# A minibinder against a phenylalanine-bearing loop

A phenylalanine in a surface loop marks this site on the plasmid maintenance toxin/cell growth inhibitor from Glomeromycetes. A helical minibinder of 75 residues was modelled against that loop and a nearby strand. All structures and binding outcomes described here are predictions, with no affinity measurements behind them.

Target sequence: MNKLSSRLKKGSWSLSKAPVLRSSILFPNGFPQKGEIYQINFSPSRGKEIKEIHPGLVVSNNIQNEYGHYVIVAPITSTLKRERLFELIISPSFKNGLEKRSKILLNQIRSIDKRRLAKYLGQVEPEVMFEVRKKIDLVLD

Starting binder: DEELERAMWAFVRKVRADGQAQLVHMANQVYDAWAAGAPSVDRLLRDLVEYGRQVLDDEGMRLLQQVVRALRRAQ

Folding the sequences together gives this model.
């Protein structure tokens, strides 16, 4: 008999001792939140490499993030170049989980299925989210 | 504070690599509370240690102890 499956069905305390629960693997608070950074599978489902995983910033509001099937994300890529108009440079930190100097691509925001969020990396600093909002407003001006 | 920063980098990098999203989140809460001078820092640290005991391996616990030590010295 599968011991883990039996404990999950009963809702036993043993589930809290398991290294990982489904919601704790993907979303520390049960759903992706605005300002969080994830490794995201951006690959199309057909005819493309499935190994194109890049960091992305959740920019949609938490009503959409909690109750919707989709979130709006901005891709993040490493860079040595200076910031362009619709980009925002972000420095790596233990809080945001980025390993290198990166740019947030605010002219490439897109809707993605929550299931494409693969790994939680961290959360951007509050001042970064303020600048992200200004840049998104600029893109949509 | 360079000791606390170094301890946090080491701990968070380790637990993120292990897929422990909740520990990454809780460590950030502790750091933010400390940086803000919030009275909640002690409670948040206790919560982090208690959760860590349930899921961390020996290296993770060693790194968490370094965070605890550095935090005490930074207060």
């Amino acid at each position: 008999m599968n011991k883990l499956s039996s404990r999950l069905k009963k809702g036993s305390w043993s589930l809290s001792k398991a290294p990982v629960l489904r919601s704790s693997i993907l979303f520390p608070n049960g759903f992706p939140q605005k300002g969080e950074i994830y490794q995201i599978n951006f690959s199309p489902s057909r005819g493309k490499e499935i190994k194109e995983i890049h960091p992305g910033l959740v920019v949609s509001n938490n009503i959409q993030n909690e109750y919707g099937h989709y979130v709006i994300v901005a891709p993040i890529t490493s860079t040595l170049k200076r910031e362009r108009l619709f980009e925002l440079i972000i420095s790596p930190s233990f809080k945001n989980g980025l390993e290198k100097r990166s740019k947030i691509l605010l002219n490439q925001i897109r809707s993605i299925d929550k299931r494409r969020l693969a790994k939680y990396l961290g959360q951007v600093e509050p001042e970064v989210m303020f600048e992200v909002r200004k840049k998104i407003d600029l893109v949509l001006d | 504070d360079e000791e606390l920063e170094r301890a946090m980098w080491a701990f968070v990098r380790k637990v993120r690599a292990d897929g422990q999203a909740q520990l990454v989140h809780m460590a950030n809460q502790v750091y933010d509370a400390w940086a803000a001078g919030a009275p909640s820092v002690d409670r948040l640290l206790r919560d982090l240690v208690e959760y860590g005991r349930q899921v961390l391996d020996d290296e993770g616990m060693r790194l968490l102890q370094q965070v605890v030590r550095a935090l005490r010295r930074a207060q």

Binder helices 1 and 2 surrounded the target's Phe94 and reached its strand at Lys119 to Leu121. Every mutation was made in the binder, and each variant was compared with the baseline, the best design up to that point.

## The loop, the strand and their margins

One variant changed methionine 8 to tryptophan and valine 24 to aspartate. Met8 had packed against target Phe94, and Val24 against target Tyr120. Predicted binding was greatly reduced, and no reliable pose emerged. Crowding at Phe94 or a charge against Tyr120 could each have been responsible.

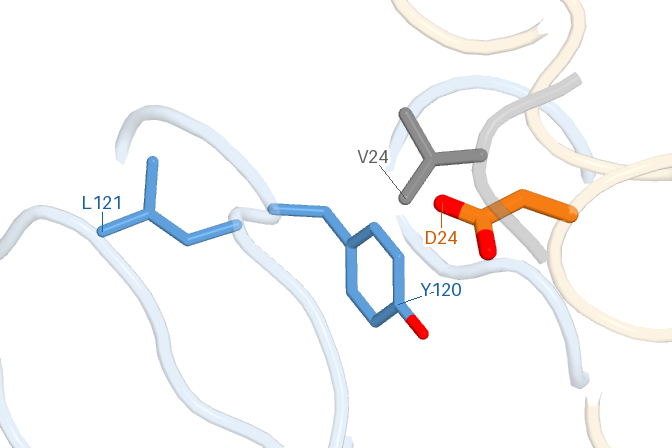
Valine 24 to aspartate near target Tyr120 and Leu121, with the old side chain gray, the new one orange and target residues blue. The close-ups each come from a single predicted structure, whose polar contacts are dashed; the description keeps to bonds found in a majority of the models.

Glutamate 5, which only grazed target Phe94, was changed to leucine. The mutation was predicted to be neutral. Leu5 packed against the ring, but the pose shifted, and the binder lost Val12's contact with Phe94 and Asn28's hydrogen bond to the target Lys95 backbone. Gain and loss may have cancelled.

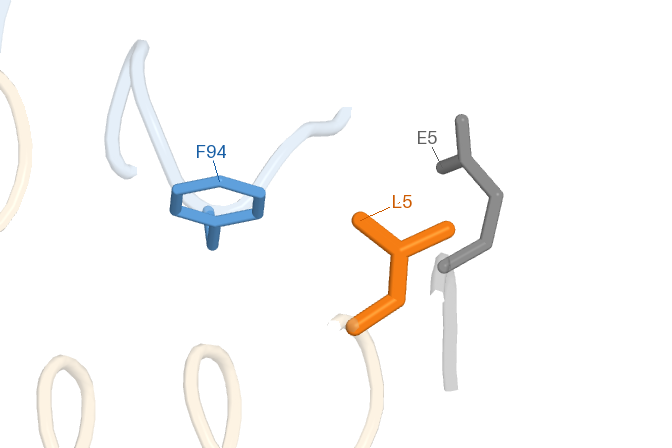
Glutamate 5 to leucine beside target Phe94.

Alanine 21 to proline was paired with glutamine 54 to glutamate. Ala21 had rested on target Tyr120, while Gln54 brushed target Ser16 and Lys17. Predicted binding was essentially unchanged. Pro21 kept the Tyr120 contact, and Glu54 made no lasting contact. A compact, nonpolar proline could apparently stand in for alanine.

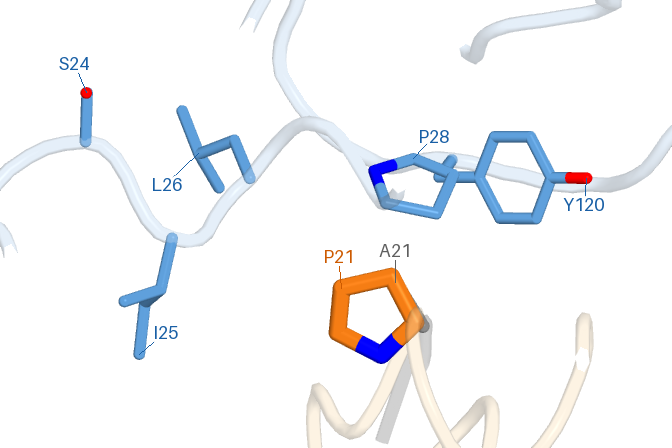
Alanine 21 to proline near target Leu26, Pro28 and Tyr120.

Valine 55 to tryptophan altered a helix 3 residue that had scarcely reached target Pro19. The variant was inferior by the score and could not be placed with confidence. The large indole may have crowded the target or disturbed the binder's own packing.

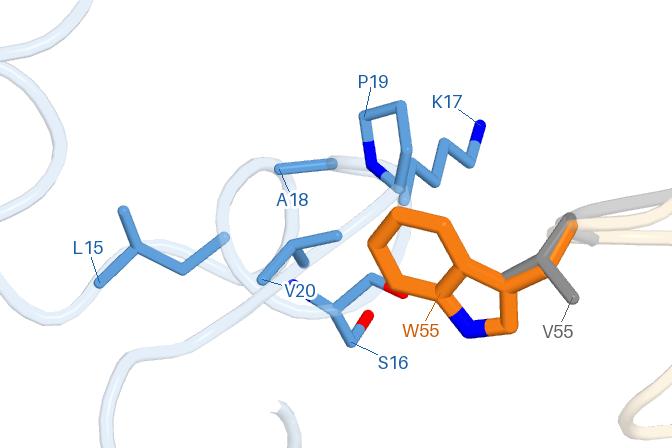
Valine 55 to tryptophan, overlaid on the baseline pose, near target residues Leu15 to Val20.

Valine 12, which lay against target Phe94, was changed to leucine. This was predicted to be tolerated, scoring about level with the baseline. Leu12 kept that contact, Glu5 also packed against the ring, and new hydrogen bonds joined Ala17's backbone to target Lys119 and Asn28 to the Phe94 backbone. Trp9, however, lost target Pro92. The longer side chain seemed to rearrange contacts without net benefit, and the starting design remained the baseline.

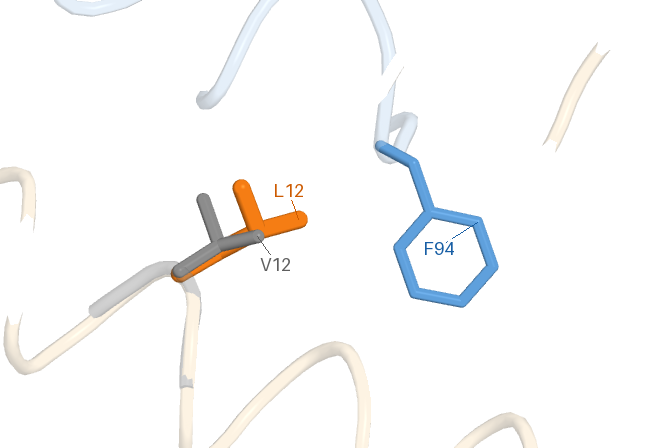
Valine 12 to leucine beside target Phe94, with the old binder overlaid on the new pose.

## The target-facing sides of helices 1 and 2

Arginine 16 to glutamate was combined with glutamine 22 to lysine. Arg16 had hydrogen-bonded to the backbones of target Phe94 and Leu121, packed against Gly97 and Leu121, and bonded to Lys119 through its own backbone. Gln22 had only skimmed target Ser24 and Pro28. The pair was predicted to be severely damaging, and the pose became uncertain. Glutamate cannot donate hydrogen bonds to backbone carbonyls as arginine does, a plausible cause, although Lys22 may have contributed.

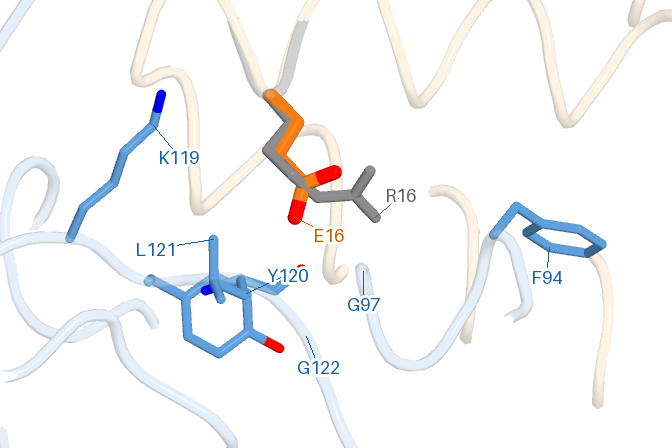
Arginine 16 to glutamate, overlaid on the baseline pose, near target Phe94, Gly97 and Leu121.

Tryptophan 9 to methionine replaced a ring that had covered target Pro92, Ser93 and Phe94. The variant scored below the baseline, with no dependable pose. A slender, flexible chain probably could not cover three loop residues as the flat indole had.

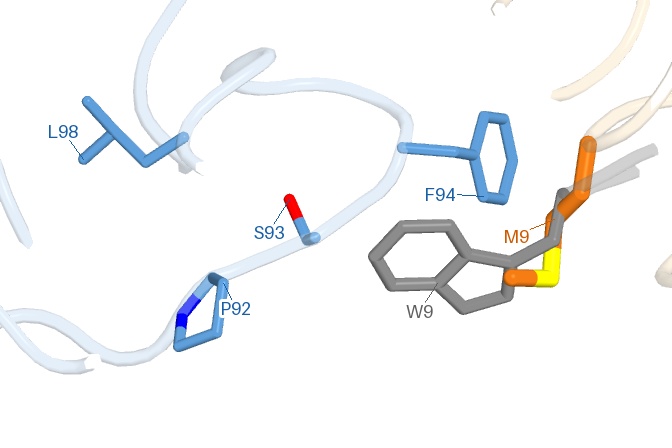
Tryptophan 9 to methionine near target Pro92, Ser93 and Phe94.

Another variant changed glutamate 5 to glycine and alanine 21 to valine, at the edge of target Phe94 and against target Tyr120, respectively. It was far inferior by the score, and its placement was unresolved. Glycine may have loosened helix 1, or branched valine may have fitted poorly where alanine and proline had sat.

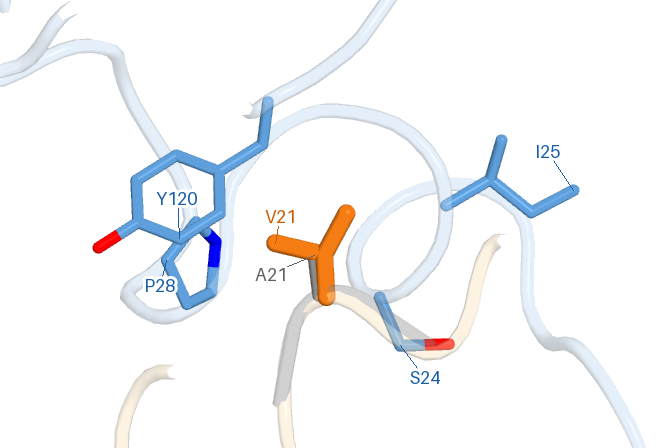
Alanine 21 to valine, overlaid on the baseline pose, near target Ile25, Pro28 and Tyr120.

Valine 12 to isoleucine accompanied tyrosine 31 to tryptophan. Both original residues had packed against target Phe94. Predicted binding was reduced, and no trustworthy pose was found. Two enlarged side chains may have left the ring too little room, but their effects could not be separated.

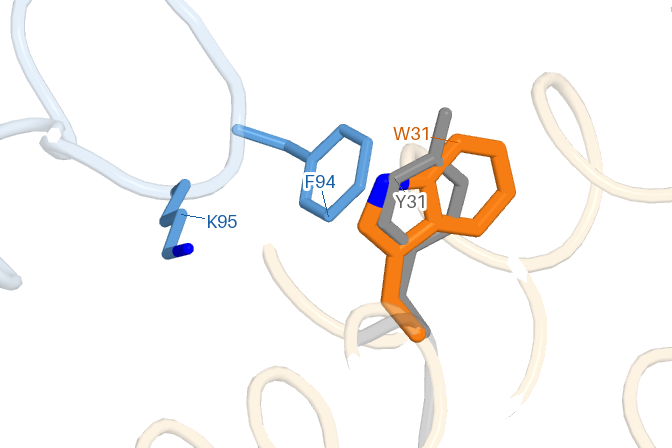
Tyrosine 31 to tryptophan near target Phe94 and Lys95.

Tyrosine 31 to isoleucine then probed that Phe94 contact alone. The mutation was predicted to be deleterious and left the binding mode in doubt. Shorter, branched isoleucine probably lacked the reach and flat surface of tyrosine.

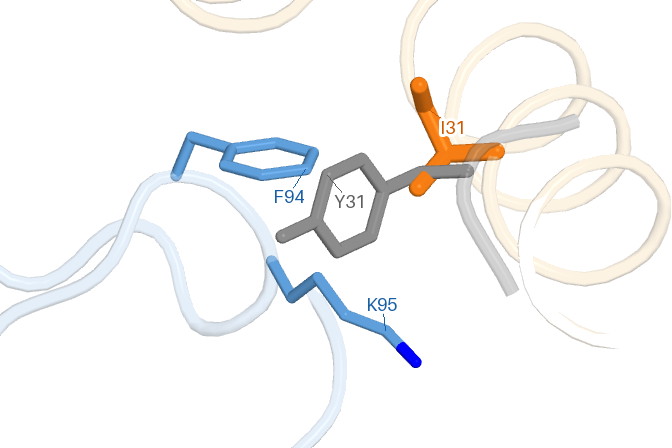
Tyrosine 31 to isoleucine near target Phe94 and Lys95.

Arginine 16 to glutamine altered the link between target Phe94 and Leu121. This variant scored below the baseline and lacked a convincing pose. Glutamine can donate hydrogen bonds, but it is shorter and uncharged, and presumably could not bridge loop and strand.

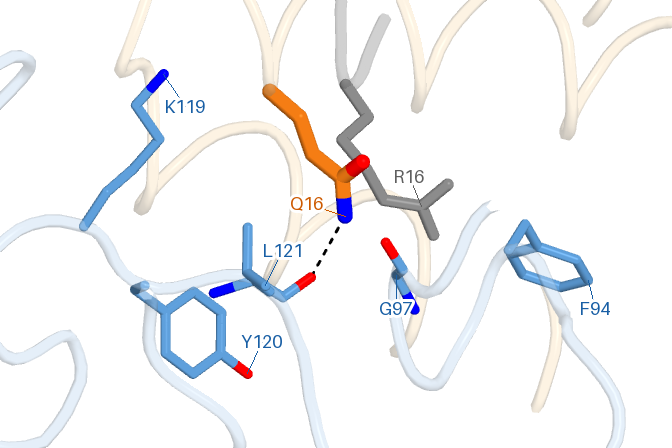
Arginine 16 to glutamine near target Phe94, Gly97 and Leu121.

Tryptophan 9 to valine was tested with glutamine 22 to tryptophan. Trp9 had spanned target Pro92 to Phe94, and Gln22 had lightly touched target Ser24 and Pro28. Predicted binding was sharply reduced, with no reliable placement. Losing the indole at position 9 was a likely cause, given the methionine result, though bulk at position 22 may also have mattered.

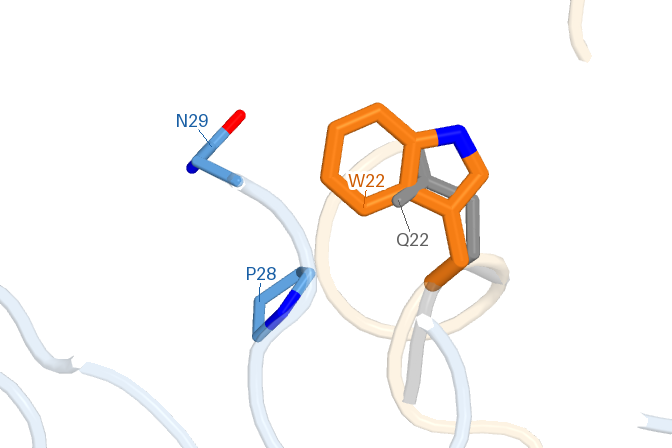
Glutamine 22 to tryptophan, overlaid on the baseline pose, near target Pro28 and Asn29.

Methionine 8 to leucine exchanged one nonpolar neighbour of target Phe94 for another. It proved inferior by the score, and its pose was uncertain. Unbranched methionine may have fitted around the ring in a way that leucine, and perhaps the earlier tryptophan, could not.

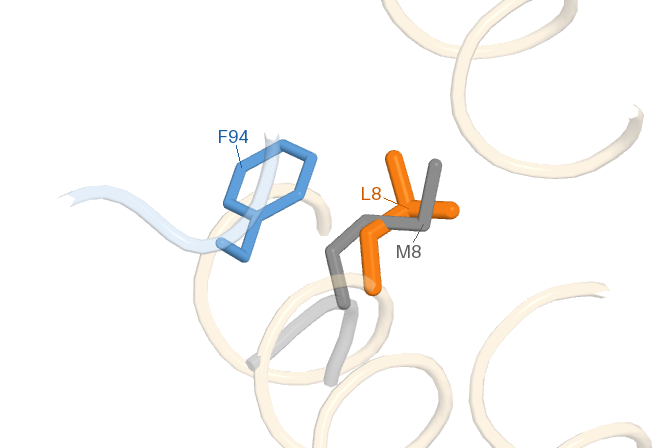
Methionine 8 to leucine, overlaid on the baseline pose, beside target Phe94.

Arginine 16 to glutamine was revisited together with asparagine 28 to aspartate. Arg16 had linked target Phe94 and Leu121, while Asn28 had packed against target Lys95 and hydrogen-bonded to its backbone. The variant scored far below the baseline and gave no credible pose. Because Gln16 alone had cost less, Asp28 probably added damage, perhaps by removing the amide's hydrogen-bond donor.

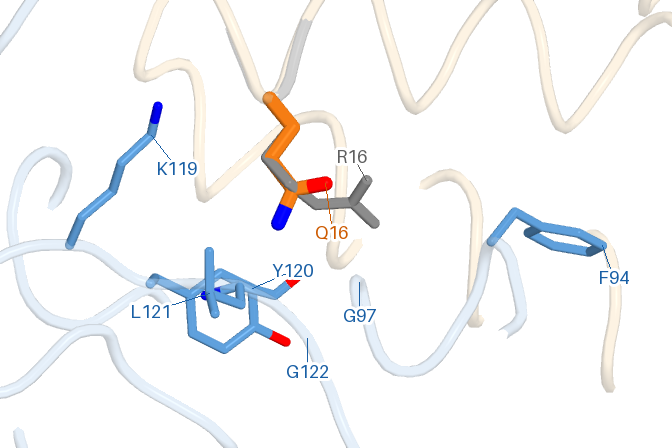
Arginine 16 to glutamine, overlaid on the baseline pose, near target Phe94, Lys119 and Leu121.

Arginine 16 to tryptophan put an aromatic ring at the position contacting target Phe94, Gly97 and Leu121. The change was predicted to be strongly deleterious, and the complex could not be modelled confidently. A rigid indole with one donor seemed a poor substitute for a long chain ending in several.

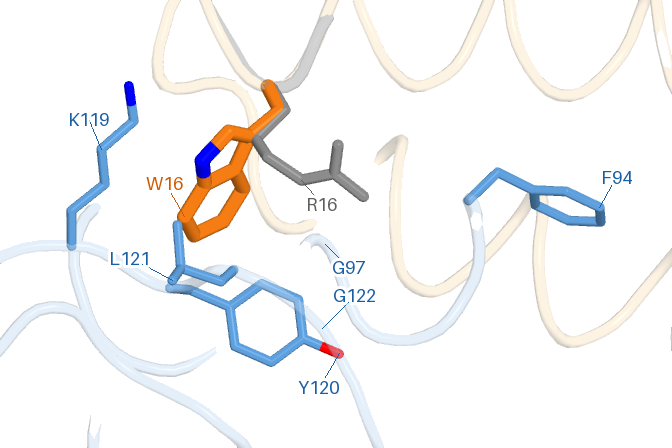
Arginine 16 to tryptophan, overlaid on the baseline pose, near target Phe94, Gly97 and Leu121.

## Outlying positions and the middle of helix 1

Serine 40 to aspartate changed a binder loop residue with no lasting target contact. The mutation was predicted to be beneficial, and this variant became the baseline. Asp40 also stayed clear of the target, so the contacts did not explain the gain.

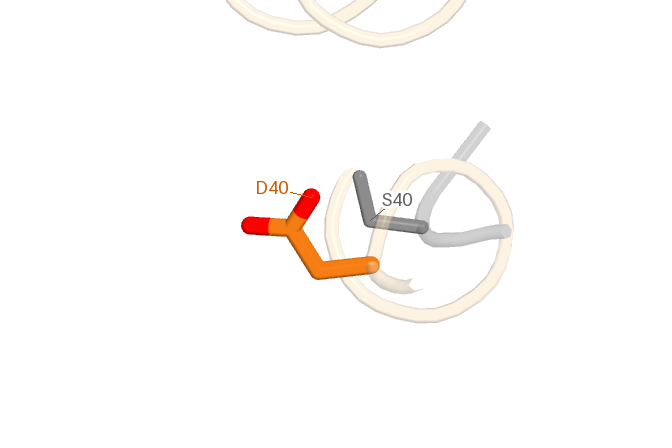
Serine 40 to aspartate, with no target residue close enough to be drawn.

With Asp40 carried forward, arginine 16 to lysine retained the positive charge at the position bridging target Phe94 and Leu121. Predicted binding was greatly reduced, and no secure pose was obtained. Charge alone was apparently insufficient: all the replacements tried here lacked the broad guanidinium group that could bond to two backbone segments at once.

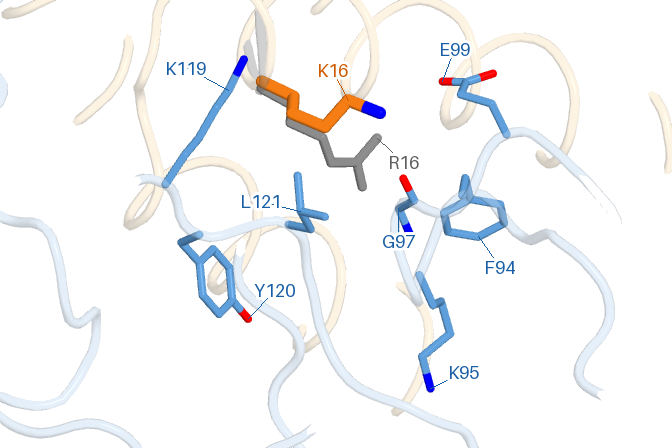
Arginine 16 to lysine, overlaid on the baseline pose, near target Phe94, Gly97, Glu99 and Leu121.

Valine 12 to asparagine was combined with glutamine 66 to arginine, again alongside Asp40. Val12 had packed against target Phe94, whereas Gln66 in helix 4 had no steady partner on the target. The variant was far superior by the score, and both mutations were kept. Asn12 hydrogen-bonded to the Phe94 backbone, Glu5 now packed against the ring, and Arg66 remained away from the target. An amide can satisfy a backbone polar group that valine and leucine cannot, which may explain the gain, but neither mutation was tested alone.

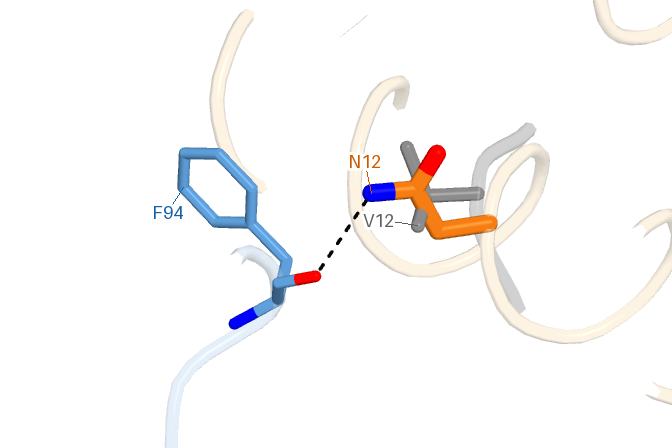
Valine 12 to asparagine beside target Phe94.

## The resulting complex

The best design overall carried Asn12, Asp40 and Arg66. It scored far above the starting design, and its interface was predicted with confidence.

Final binder: DEELERAMWAFNRKVRADGQAQLVHMANQVYDAWAAGAPDVDRLLRDLVEYGRQVLDDEGMRLLQRVVRALRRAQ

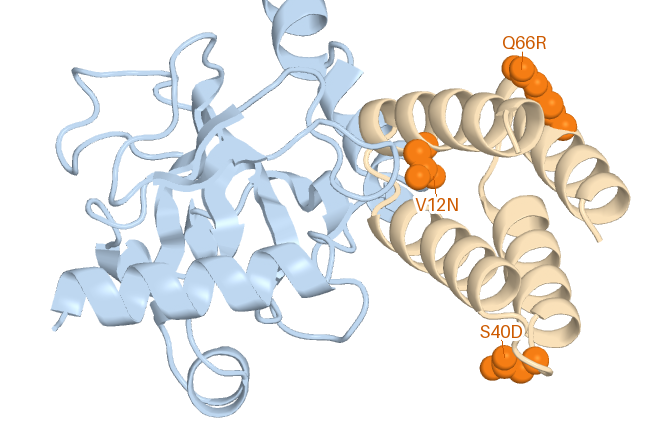
The whole final complex, with the target pale blue, the binder pale orange and side chains that differ from the start shown as orange spheres.

## What this target wants from a binder

The predictions favored enclosing target Phe94 with flexible Met8 and aromatic Trp9 and Tyr31, with Glu5 at the rim. They also favored hydrogen bonds to the target backbone: Arg16 bridged Phe94 and Leu121, Asn28 engaged Lys95, and the best design added Asn12 at Phe94.

Compact, nonpolar Ala21 and Val24 covered target Tyr120, with Ala21 also reaching Leu26 and Pro28, and His25 resting on Pro28. Salt bridges joined binder Arg13 to target Glu99 and binder Asp32 to target Lys95, although neither was tested by mutation.

The predictions argued against replacing Arg16, even with lysine, trading Trp9 or Tyr31 for aliphatic residues, substituting leucine for Met8, or placing tryptophan at position 55. Less certainly, since the evidence came from paired mutations, they disfavored acidic residues at positions 24 and 28. Extra nonpolar surface at positions 5 and 12 brought no predicted gain.